# Designing a minibinder against pyrophosphatase PpaX

The target is pyrophosphatase PpaX from Alphaproteobacteria.

Target sequence: MLLNFIYIKNMKNDLNIKALTFDTGGTILDWHSGFKEGFKKIRDKNNLNFSTPEYANLMRKKSLEKVTNQNNNNLINFDKAHQIAVEEIIIEKKLNVTEEEKYFLYYITPTKLKVWPDFLNPFQLLKKKYFCVSFTLLSNRLVYTNSKANNIAWDLVLSCETLEAYKPNIEAYKKTANLLQFKPEECLMIACHSFDLNAAQKAGYKTAFVKRDKEWGKNTLINVDGKYDFVVNNFSELQKILDN

Starting binder sequence: EIEKKEGLFLVYFLDKNGKILDVKIATVTIYRRGRRALVIIEFEDGSVLTFLIIVPSPDVDVDELLIDVNQ

Predicted starting complex, target first:
């Protein structure tokens, strides 16, 4: 790709940020590798033949669409969304799996996600200065289980399940800032997804885009199609900016 | 009379469509006289980029600048 422009932005921190609110799936947790491993176990046990990266991505796409496109009636949490996604995959792909194996894929597999290697050390430094909050689409069970397994010590966990409002509904972001007793502009939303940051920005949050070119397995061209307060390649860069 | 600004900046490298190719932290020094500005960007590896630019108006905030690398 050819370089045409250089855009420079002063790192002078006059944004008065008090709280960091973190998206989890993709931003912090490598769901692709975790889902891939779950499908691999089923494939190997049953001598099946399918692409585990493809199925991992299909499970993510289906489940994420269900939680982000739902209305205010009959809300479902991410555990239910994973169940529906796996059931749809089984039907569409004609997978021959037992009920126990289906349960393993939708209920157990999403508890076994690893953090990206760049997260924990910067996060511990950031906790010294900021109130660090998980603001997540994951169910309470999923965010707690994955956080404990990865040694992530949040100051507060706010699942959309508890908020009874799901991203990108603006209500979720307003409820989060209100519960923290900070103004929205004192909160920084940190995510690798434009749908999240665009909604946070509409709610008055400051925004940081963390690029995750491997979220879907292989290197992916990342289009940053919003104007966010920060765009960084990893959490080490974000920590340097915020501690400046 | 020359105005000087110096500090740490995020430096975004963009293609022709404004897509972000890379982001780096650098020390940037800007010397400005009227609409003329000398921009010196020193990266952590010691490499340096220097631009002599014309800013679009006296109201341009030098805390954020877009530089056409072909000018």
């Amino acid at each position: 790709m050819l370089l045409n422009f250089i855009y420079i932005k002063n790192m002078k921190n006059d944004l008065n940020i008090k709280a960091l609110t973190f998206d989890t799936g993709g931003t912090i947790l490598d769901w692709h590798s975790g889902f891939k491993e779950g499908f691999k176990k089923i494939r190997d046990k049953n001598n099946l033949n399918f692409s585990t990266p493809e199925y991992a991505n299909l499970m993510r796409k289906k489940s994420l669409e269900k939680v982000t496109n739902q209305n205010n009636n009959n809300l479902i949490n991410f555990d239910k969304a994973h169940q529906i996604a796996v059931e749809e995959i089984i039907i569409e792909k004609k997978l021959n799996v037992t009920e126990e194996e289906k349960y393993f894929l939708y209920y157990i597999t999403p508890t076994k996600l690893k953090v990206w290697p760049d997260f924990l050390n910067p996060f511990q430094l950031l906790k010294k200065k900021y109130f660090c909050v998980s603001f997540t689409l994951l169910s309470n069970r999923l965010v707690y289980t994955n956080s404990k397994a990865n040694n992530i010590a949040w100051d507060l966990v706010l699942s959309c399940e508890t908020l009874e409002a799901y991203k990108p509904n603006i209500e979720a972001y307003k409820k989060t800032a209100n519960l923290l007793q900070f103004k929205p502009e004192e909160c920084l939303m940190i995510a690798c997804h434009s749908f999240d940051l665009n909604a946070a920005q509409k709610a008055g949050y400051k925004t940081a885009f963390v690029k995750r070119d491997k979220e879907w397995g292989k290197n992916t061209l990342i289009n940053v199609d919003g104007k966010y307060d920060f765009v960084v390649n990893n959490f080490s860069e974000l920590q340097k900016i915020l501690d400046n | 009379e020359i105005e000087k600004k110096e500090g740490l900046f995020l430096v975004y490298f963009l293609d022709k469509n404004g897509k972000i190719l890379d982001v780096k932290i650098a020390t940037v020094t800007i010397y400005r006289r009227g609409r003329r500005a000398l921009v010196i960007i020193e990266f952590e590896d010691g490499s340096v980029l220097t631009f002599l630019i014309i800013v679009p108006s006296p109201d341009v905030d030098v805390d954020e600048l877009l530089i056409d690398v072909n000018q």

Every structure and binding outcome here comes from computation rather than measurement.

## Round 1: K5E

K5E reverses a charge on the binder's first strand, where Lys5 only grazes target Asn10. The variant is predicted to perform on par with the parent sequence. Glu5 finds no lasting partner on the target, which suggests that this charge matters little. Lys5 stays.

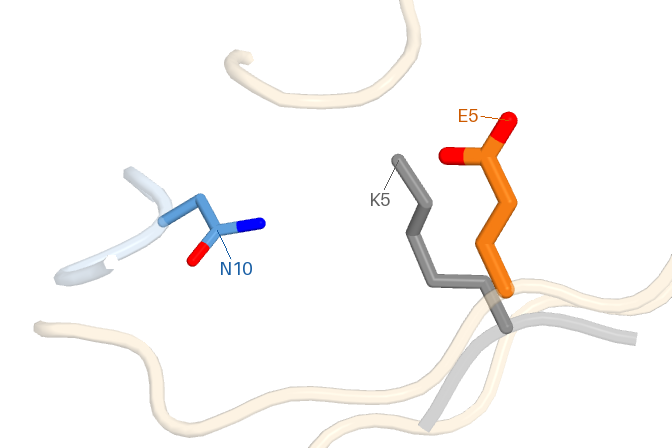
K5E beside target Asn10, with the old side chain in gray, the new one in orange and the target in blue. Dashes in these pictures mark polar contacts in a single prediction; the description keeps to bonds found in a majority of the models.

## Round 2: Y12V and K19E

Y12V replaces a first-strand tyrosine that pairs backbones with target Tyr7, lies against target Tyr7 and Val231, and hydrogen-bonds to the latter's backbone. K19E changes a loop lysine resting on target Met1. With both mutations, the binder is expected to bind about equally well.

Val12 keeps the pairing and packing with target Tyr7 but loses Val231, and Glu19 has no stable contact. Elsewhere, contacts with target Ile241 and Asn233 disappear, while binder Asp63 gains a salt bridge to target Lys12. Valine suits a strand, and the backbone may matter more here than the ring. Neither mutation is kept.

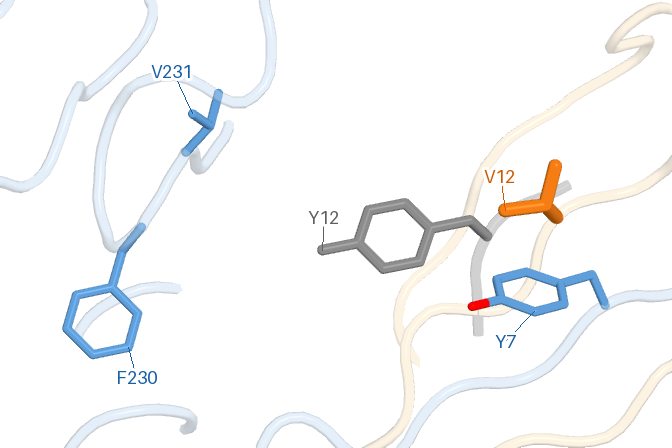
Y12V with target Tyr7, Phe230 and Val231.

## Round 3: K16E

K16E alters a binder loop residue that leans on target Asn4 and hydrogen-bonds to it through its own backbone. Swapped into the parent sequence, it leaves predicted binding essentially unaltered. Glu16 makes the same contacts, which apparently need no particular charge, and binder Asp63 again bridges to target Lys12. Lys16 stays.

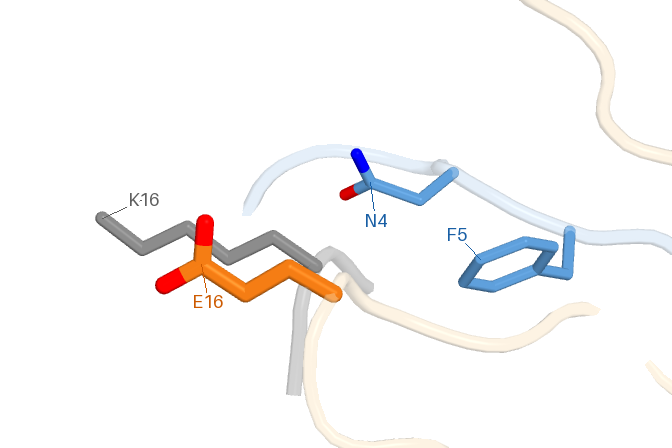
K16E with target Asn4 and Phe5.

## Round 4: L8Y

L8Y puts a ring on the first strand, where binder Leu8 pairs backbones with target Met11 and packs against it. The modelled variant engages the target about as tightly as the parent sequence does. Tyr8 preserves both interactions, and the salt bridge to target Lys12 appears here too. There seems to be room for a ring but no reward, so Leu8 remains.

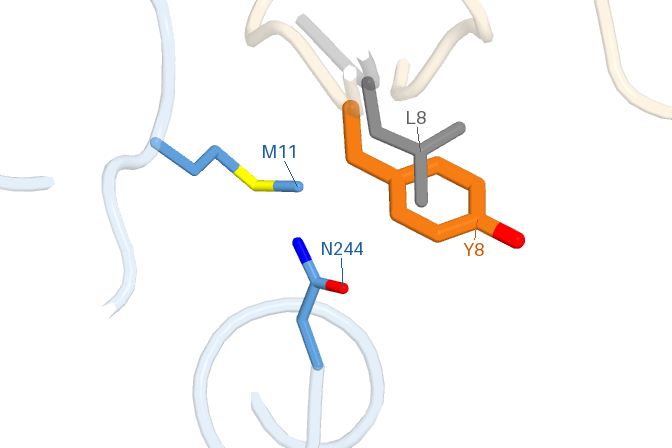
L8Y with target Met11 and Asn244.

## Round 5: V11M and L66D

V11M lengthens a first-strand residue touching target Ile8, and L66D replaces a fifth-strand leucine lying against target Phe5 and Tyr7. As a result, a great deal of predicted affinity is lost, and the pair is dropped.

The variant cannot be placed reliably on the target. The binder's first and fifth strands normally flank the target's N-terminal strand, and this pair alters both. Methionine may fit poorly, or aspartate may be costly beside aromatic rings, but the effects cannot be separated.

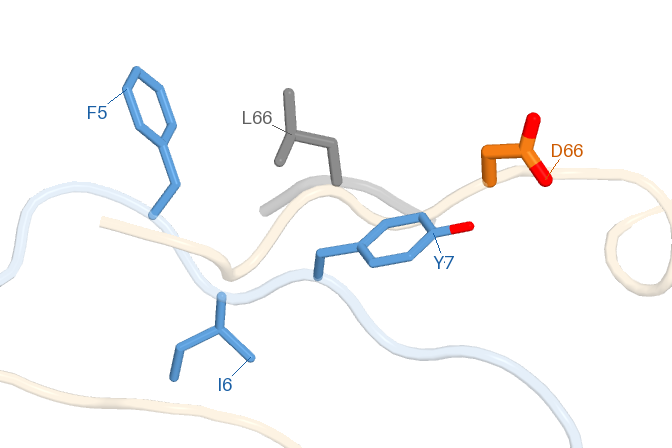
L66D with target Phe5, Ile6 and Tyr7, the variant superimposed on the earlier design's pose.

## Round 6: Y12M and V28W

Y12M removes the binder ring that contacts target Tyr7 and Val231, while V28W enlarges a second-strand residue that just reaches target Ile8. The variant is predicted to perform worse than the parent sequence, which is retained.

No trustworthy binding geometry emerges. Since valine is tolerated at binder position 12, losing the ring is probably not the whole explanation. Tryptophan may crowd the sheet, or methionine may support the strand less well.

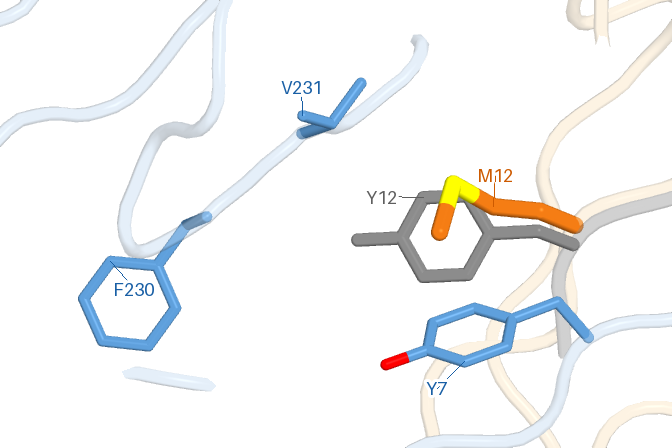
Y12M with target Tyr7, Phe230 and Val231.

## Round 7: I20V

I20V trims one carbon from a binder loop residue in marginal contact with target Val224 and Val231. With this mutation, the binder is expected to bind better, and it becomes the parent sequence.

Val20 now sits against target Val224. Binder Tyr12 reaches target Lys227 and hydrogen-bonds to the backbone of target Tyr228, while binder Leu10 trades target Ile241 for Val231. Binder Val23 loses its hydrogen bond to target Asn233. The shorter side chain plausibly lets the binder settle differently against the target's C-terminal region.

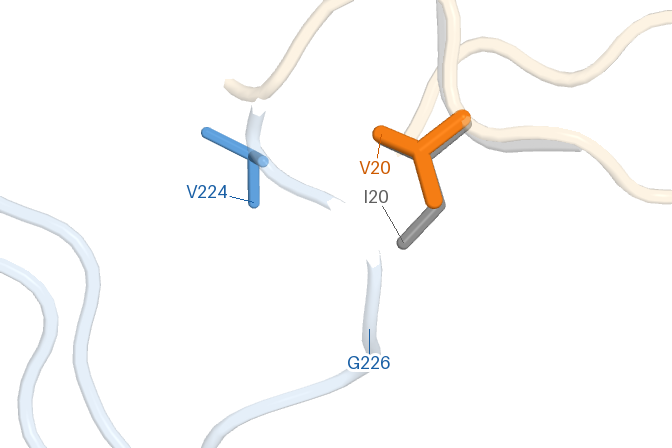
I20V with target Val224 and Gly226, the old binder superimposed on the new pose.

## Round 8: F9Q and V11L

F9Q and V11L both fall on the first strand, where binder Phe9 covers target Ile8, Lys9 and Asn10, and binder Val11 meets that same Ile8. Introduced together, they severely impair predicted binding and are discarded.

The model offers no dependable complex to inspect. Glutamine gives up a broad hydrophobic face, and leucine gives up the beta branching that favors a strand. Both replacements of Val11 accompany large losses, which is suggestive, although each comes with another mutation.

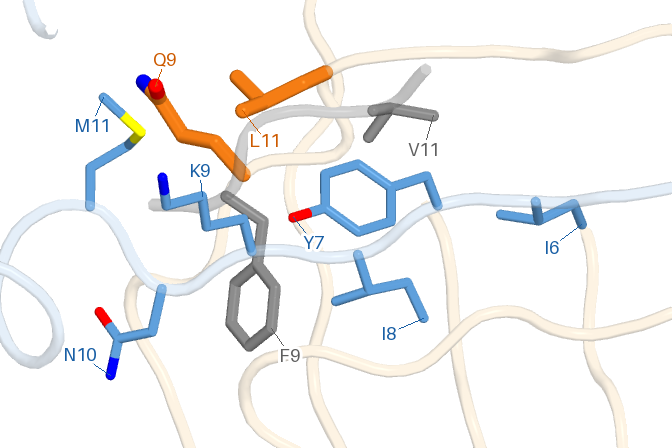
F9Q and V11L along target Ile6 through Met11.

## Round 9: I25T

I25T places a smaller, more polar residue on the second strand, where binder Ile25 contacts target Met11 and Val232. The variant is predicted to engage the target about as tightly as the parent sequence does. Thr25 holds on to Met11 alone, so the Val232 contact looks dispensable. Ile25 is retained.

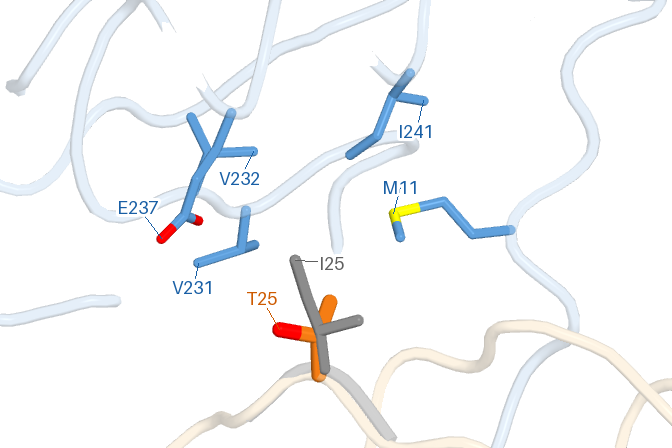
I25T with target Met11, Val231, Val232, Glu237 and Ile241.

## Round 10: L10A and L66P

L10A shrinks a first-strand leucine that pairs backbones with target Lys9 and presses against target Met11, Phe230 and Val231. L66P replaces the fifth-strand leucine on target Phe5 and Tyr7. The result is a large gain in predicted affinity, and both mutations join Val20 in the parent sequence.

Ala10 keeps all those contacts except Phe230, whereas Pro66 only brushes target Ile6 and Tyr7. Binder Leu8 now reaches target Ile241, and binder Glu64 packs against target Lys9. Alanine may allow closer seating, and proline may favorably restrict the backbone, but neither can be credited alone. Evidently the Leu66 packing is not essential.

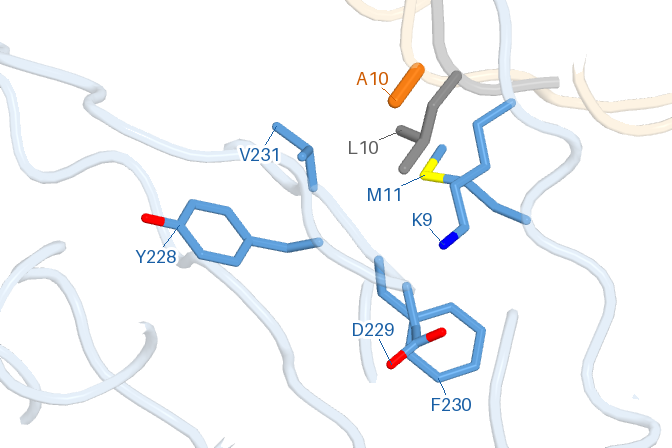
L10A with target Lys9, Met11 and Tyr228 through Val231.

## Round 11: V39F

V39F enlarges a third-strand binder residue that scarcely meets target Ile8. In the prediction, the variant performs on par with the parent sequence. Phe39 does make proper contact with Ile8, and binder Pro66 settles against target Tyr7. Other binder residues already cover Ile8, perhaps leaving little to gain. Val39 stays.

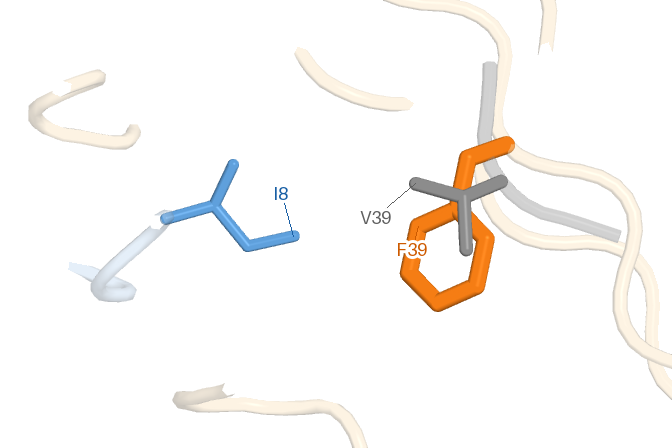
V39F with target Ile8.

## Round 12: K16M and D68S

K16M and D68S remove two binder charges, one from the loop against target Asn4 and one from the fifth strand against target Phe5. If both are made, the binder is expected to bind about equally well. Each new residue keeps its predecessor's contact, and binder Val20 adds one with target Gly226. Neither site appears to depend on charge, and the parent sequence is unchanged.

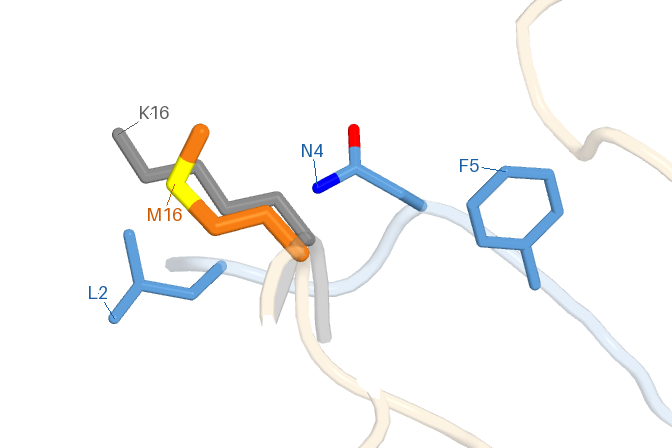
K16M with target Leu2, Asn4 and Phe5.

## Round 13: D63A

D63A removes a carboxylate from the loop before the fifth strand. Binder Asp63 pairs backbones with target Asn10, makes a further hydrogen bond to it, packs against it, and forms a salt bridge with target Lys12. Placed in the parent sequence, the mutation greatly impairs computed binding and is rejected.

Ala63 loses these interactions and merely skims target Tyr7 and Ile8. Binder Glu64 also lets go of target Tyr7, while binder Pro66 picks up target Phe5. The aspartate probably anchors this whole segment through its polar contacts.

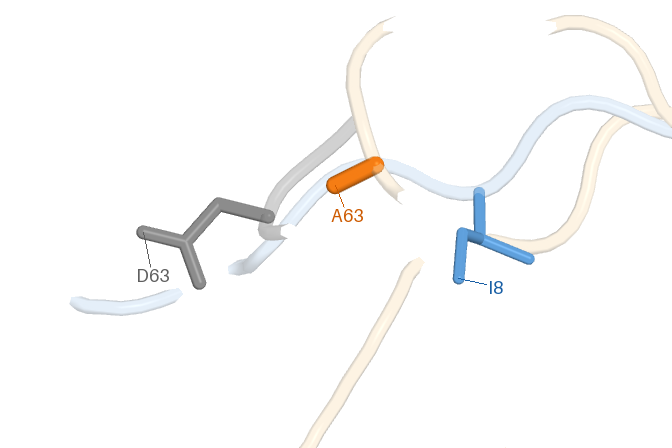
D63A with target Ile8, the old binder superimposed on the new pose.

## Round 14: F13V and V28T

F13V removes a first-strand ring resting on target Leu3 and Ile6, and V28T adds a hydroxyl on the second strand, at the fringe of target Ile8. The binder bearing both is modelled as engaging about as tightly as the parent sequence, and neither is adopted.

Val13 only grazes target Phe5 and Ile6, and Thr28 stays peripheral. Binder Leu14 and Lys16 lose their hold on target Asn4, and binder Val20 replaces Leu14 against target Lys227. This end of the interface seems able to loosen at little cost.

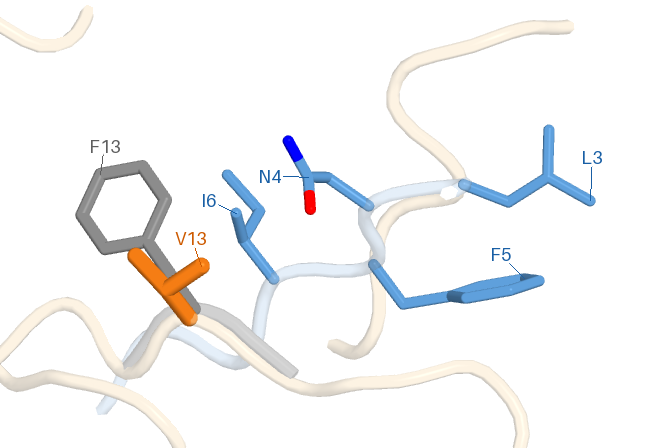
F13V with target Leu3, Asn4, Phe5 and Ile6.

## Round 15: F9I and F13W

F9I removes the binder ring spanning target Ile8 to Asn10, while F13W enlarges the one on target Leu3 and Ile6. Predicted affinity falls sharply as a result, and the parent sequence stands.

The docking is too uncertain to read contacts from. Both variants lacking a ring at binder position 9 fare very poorly, which points toward that site, but Trp13 could also be too bulky.

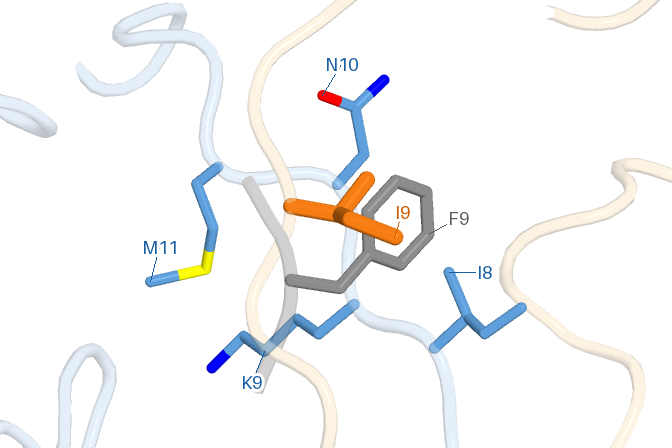
F9I with target Ile8, Lys9, Asn10 and Met11.

## Round 16: F9Y

F9Y adds a hydroxyl to the binder ring lying over target Ile8, Lys9 and Asn10. This variant is predicted to perform much like the parent sequence. Tyr9 covers the same stretch, consistent with the aromatic face being what counts. Phe9 is kept.

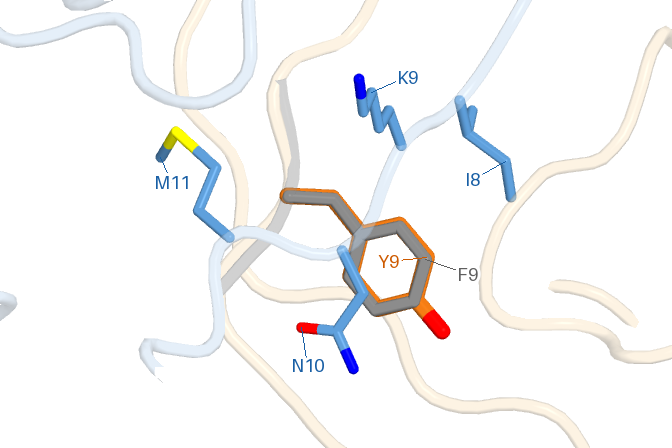
F9Y with target Ile8, Lys9, Asn10 and Met11.

## Round 17: A10S

A10S adds a hydroxyl to binder Ala10, which pairs backbones with target Lys9 and nestles against target Met11 and Val231. With this mutation, the binder is expected to bind far worse, so Ala10 stays.

Ser10 keeps the pairing and even hydrogen-bonds to the backbone of target Val231, but the nonpolar packing disappears. Binder Leu14 and Ile25 lose target Lys227 and Val231 respectively, while binder Pro66 gains target Phe5. The new hydrogen bond probably cannot repay the cost of burying a hydroxyl among hydrophobic side chains.

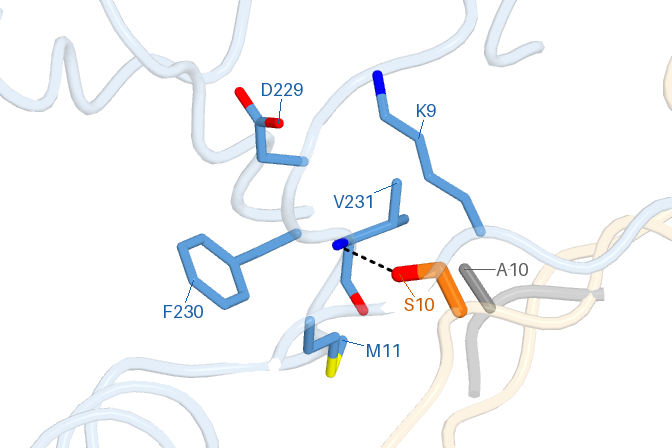
A10S with target Lys9, Met11, Asp229, Phe230 and Val231.

## The final design and what the target wants

The best design carries L10A, I20V and L66P. It has a confidently modelled interface and is predicted to bind far better than the starting binder.

Final binder sequence: EIEKKEGLFAVYFLDKNGKVLDVKIATVTIYRRGRRALVIIEFEDGSVLTFLIIVPSPDVDVDELPIDVNQ

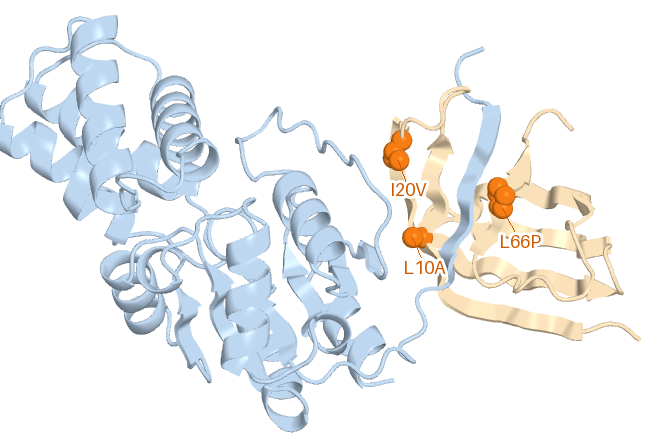
The final complex, with the target in pale blue, the binder in pale orange and the mutated side chains as orange spheres.

The predictions favor a binder that holds the target's N-terminal strand between two strands of its own. Binder residues 8, 10, 12 and 14 supply backbone hydrogen bonds along one side, and residues 63, 65, 67 and 69 along the other.

The clearest side-chain preferences come from single mutations. Binder position 63 favors aspartate, which meets target Asn10 and Lys12. Position 20 favors valine over isoleucine beside target Val224. Position 10 favors a nonpolar residue against target Met11 and Val231, although alanine's advantage over leucine is seen only together with Pro66. Paired mutations suggest, less firmly, keeping an aromatic ring at position 9 and valine at 11, both against target Ile8.

Charge changes at binder positions 5, 16, 19 and 68 make little predicted difference, as do rings added at 8 and 39. The predictions argue against a hydroxyl at position 10 and against removing the carboxylate at 63. More tentatively, they disfavor longer side chains at 11, aspartate at 66, and tryptophan at 13 or 28.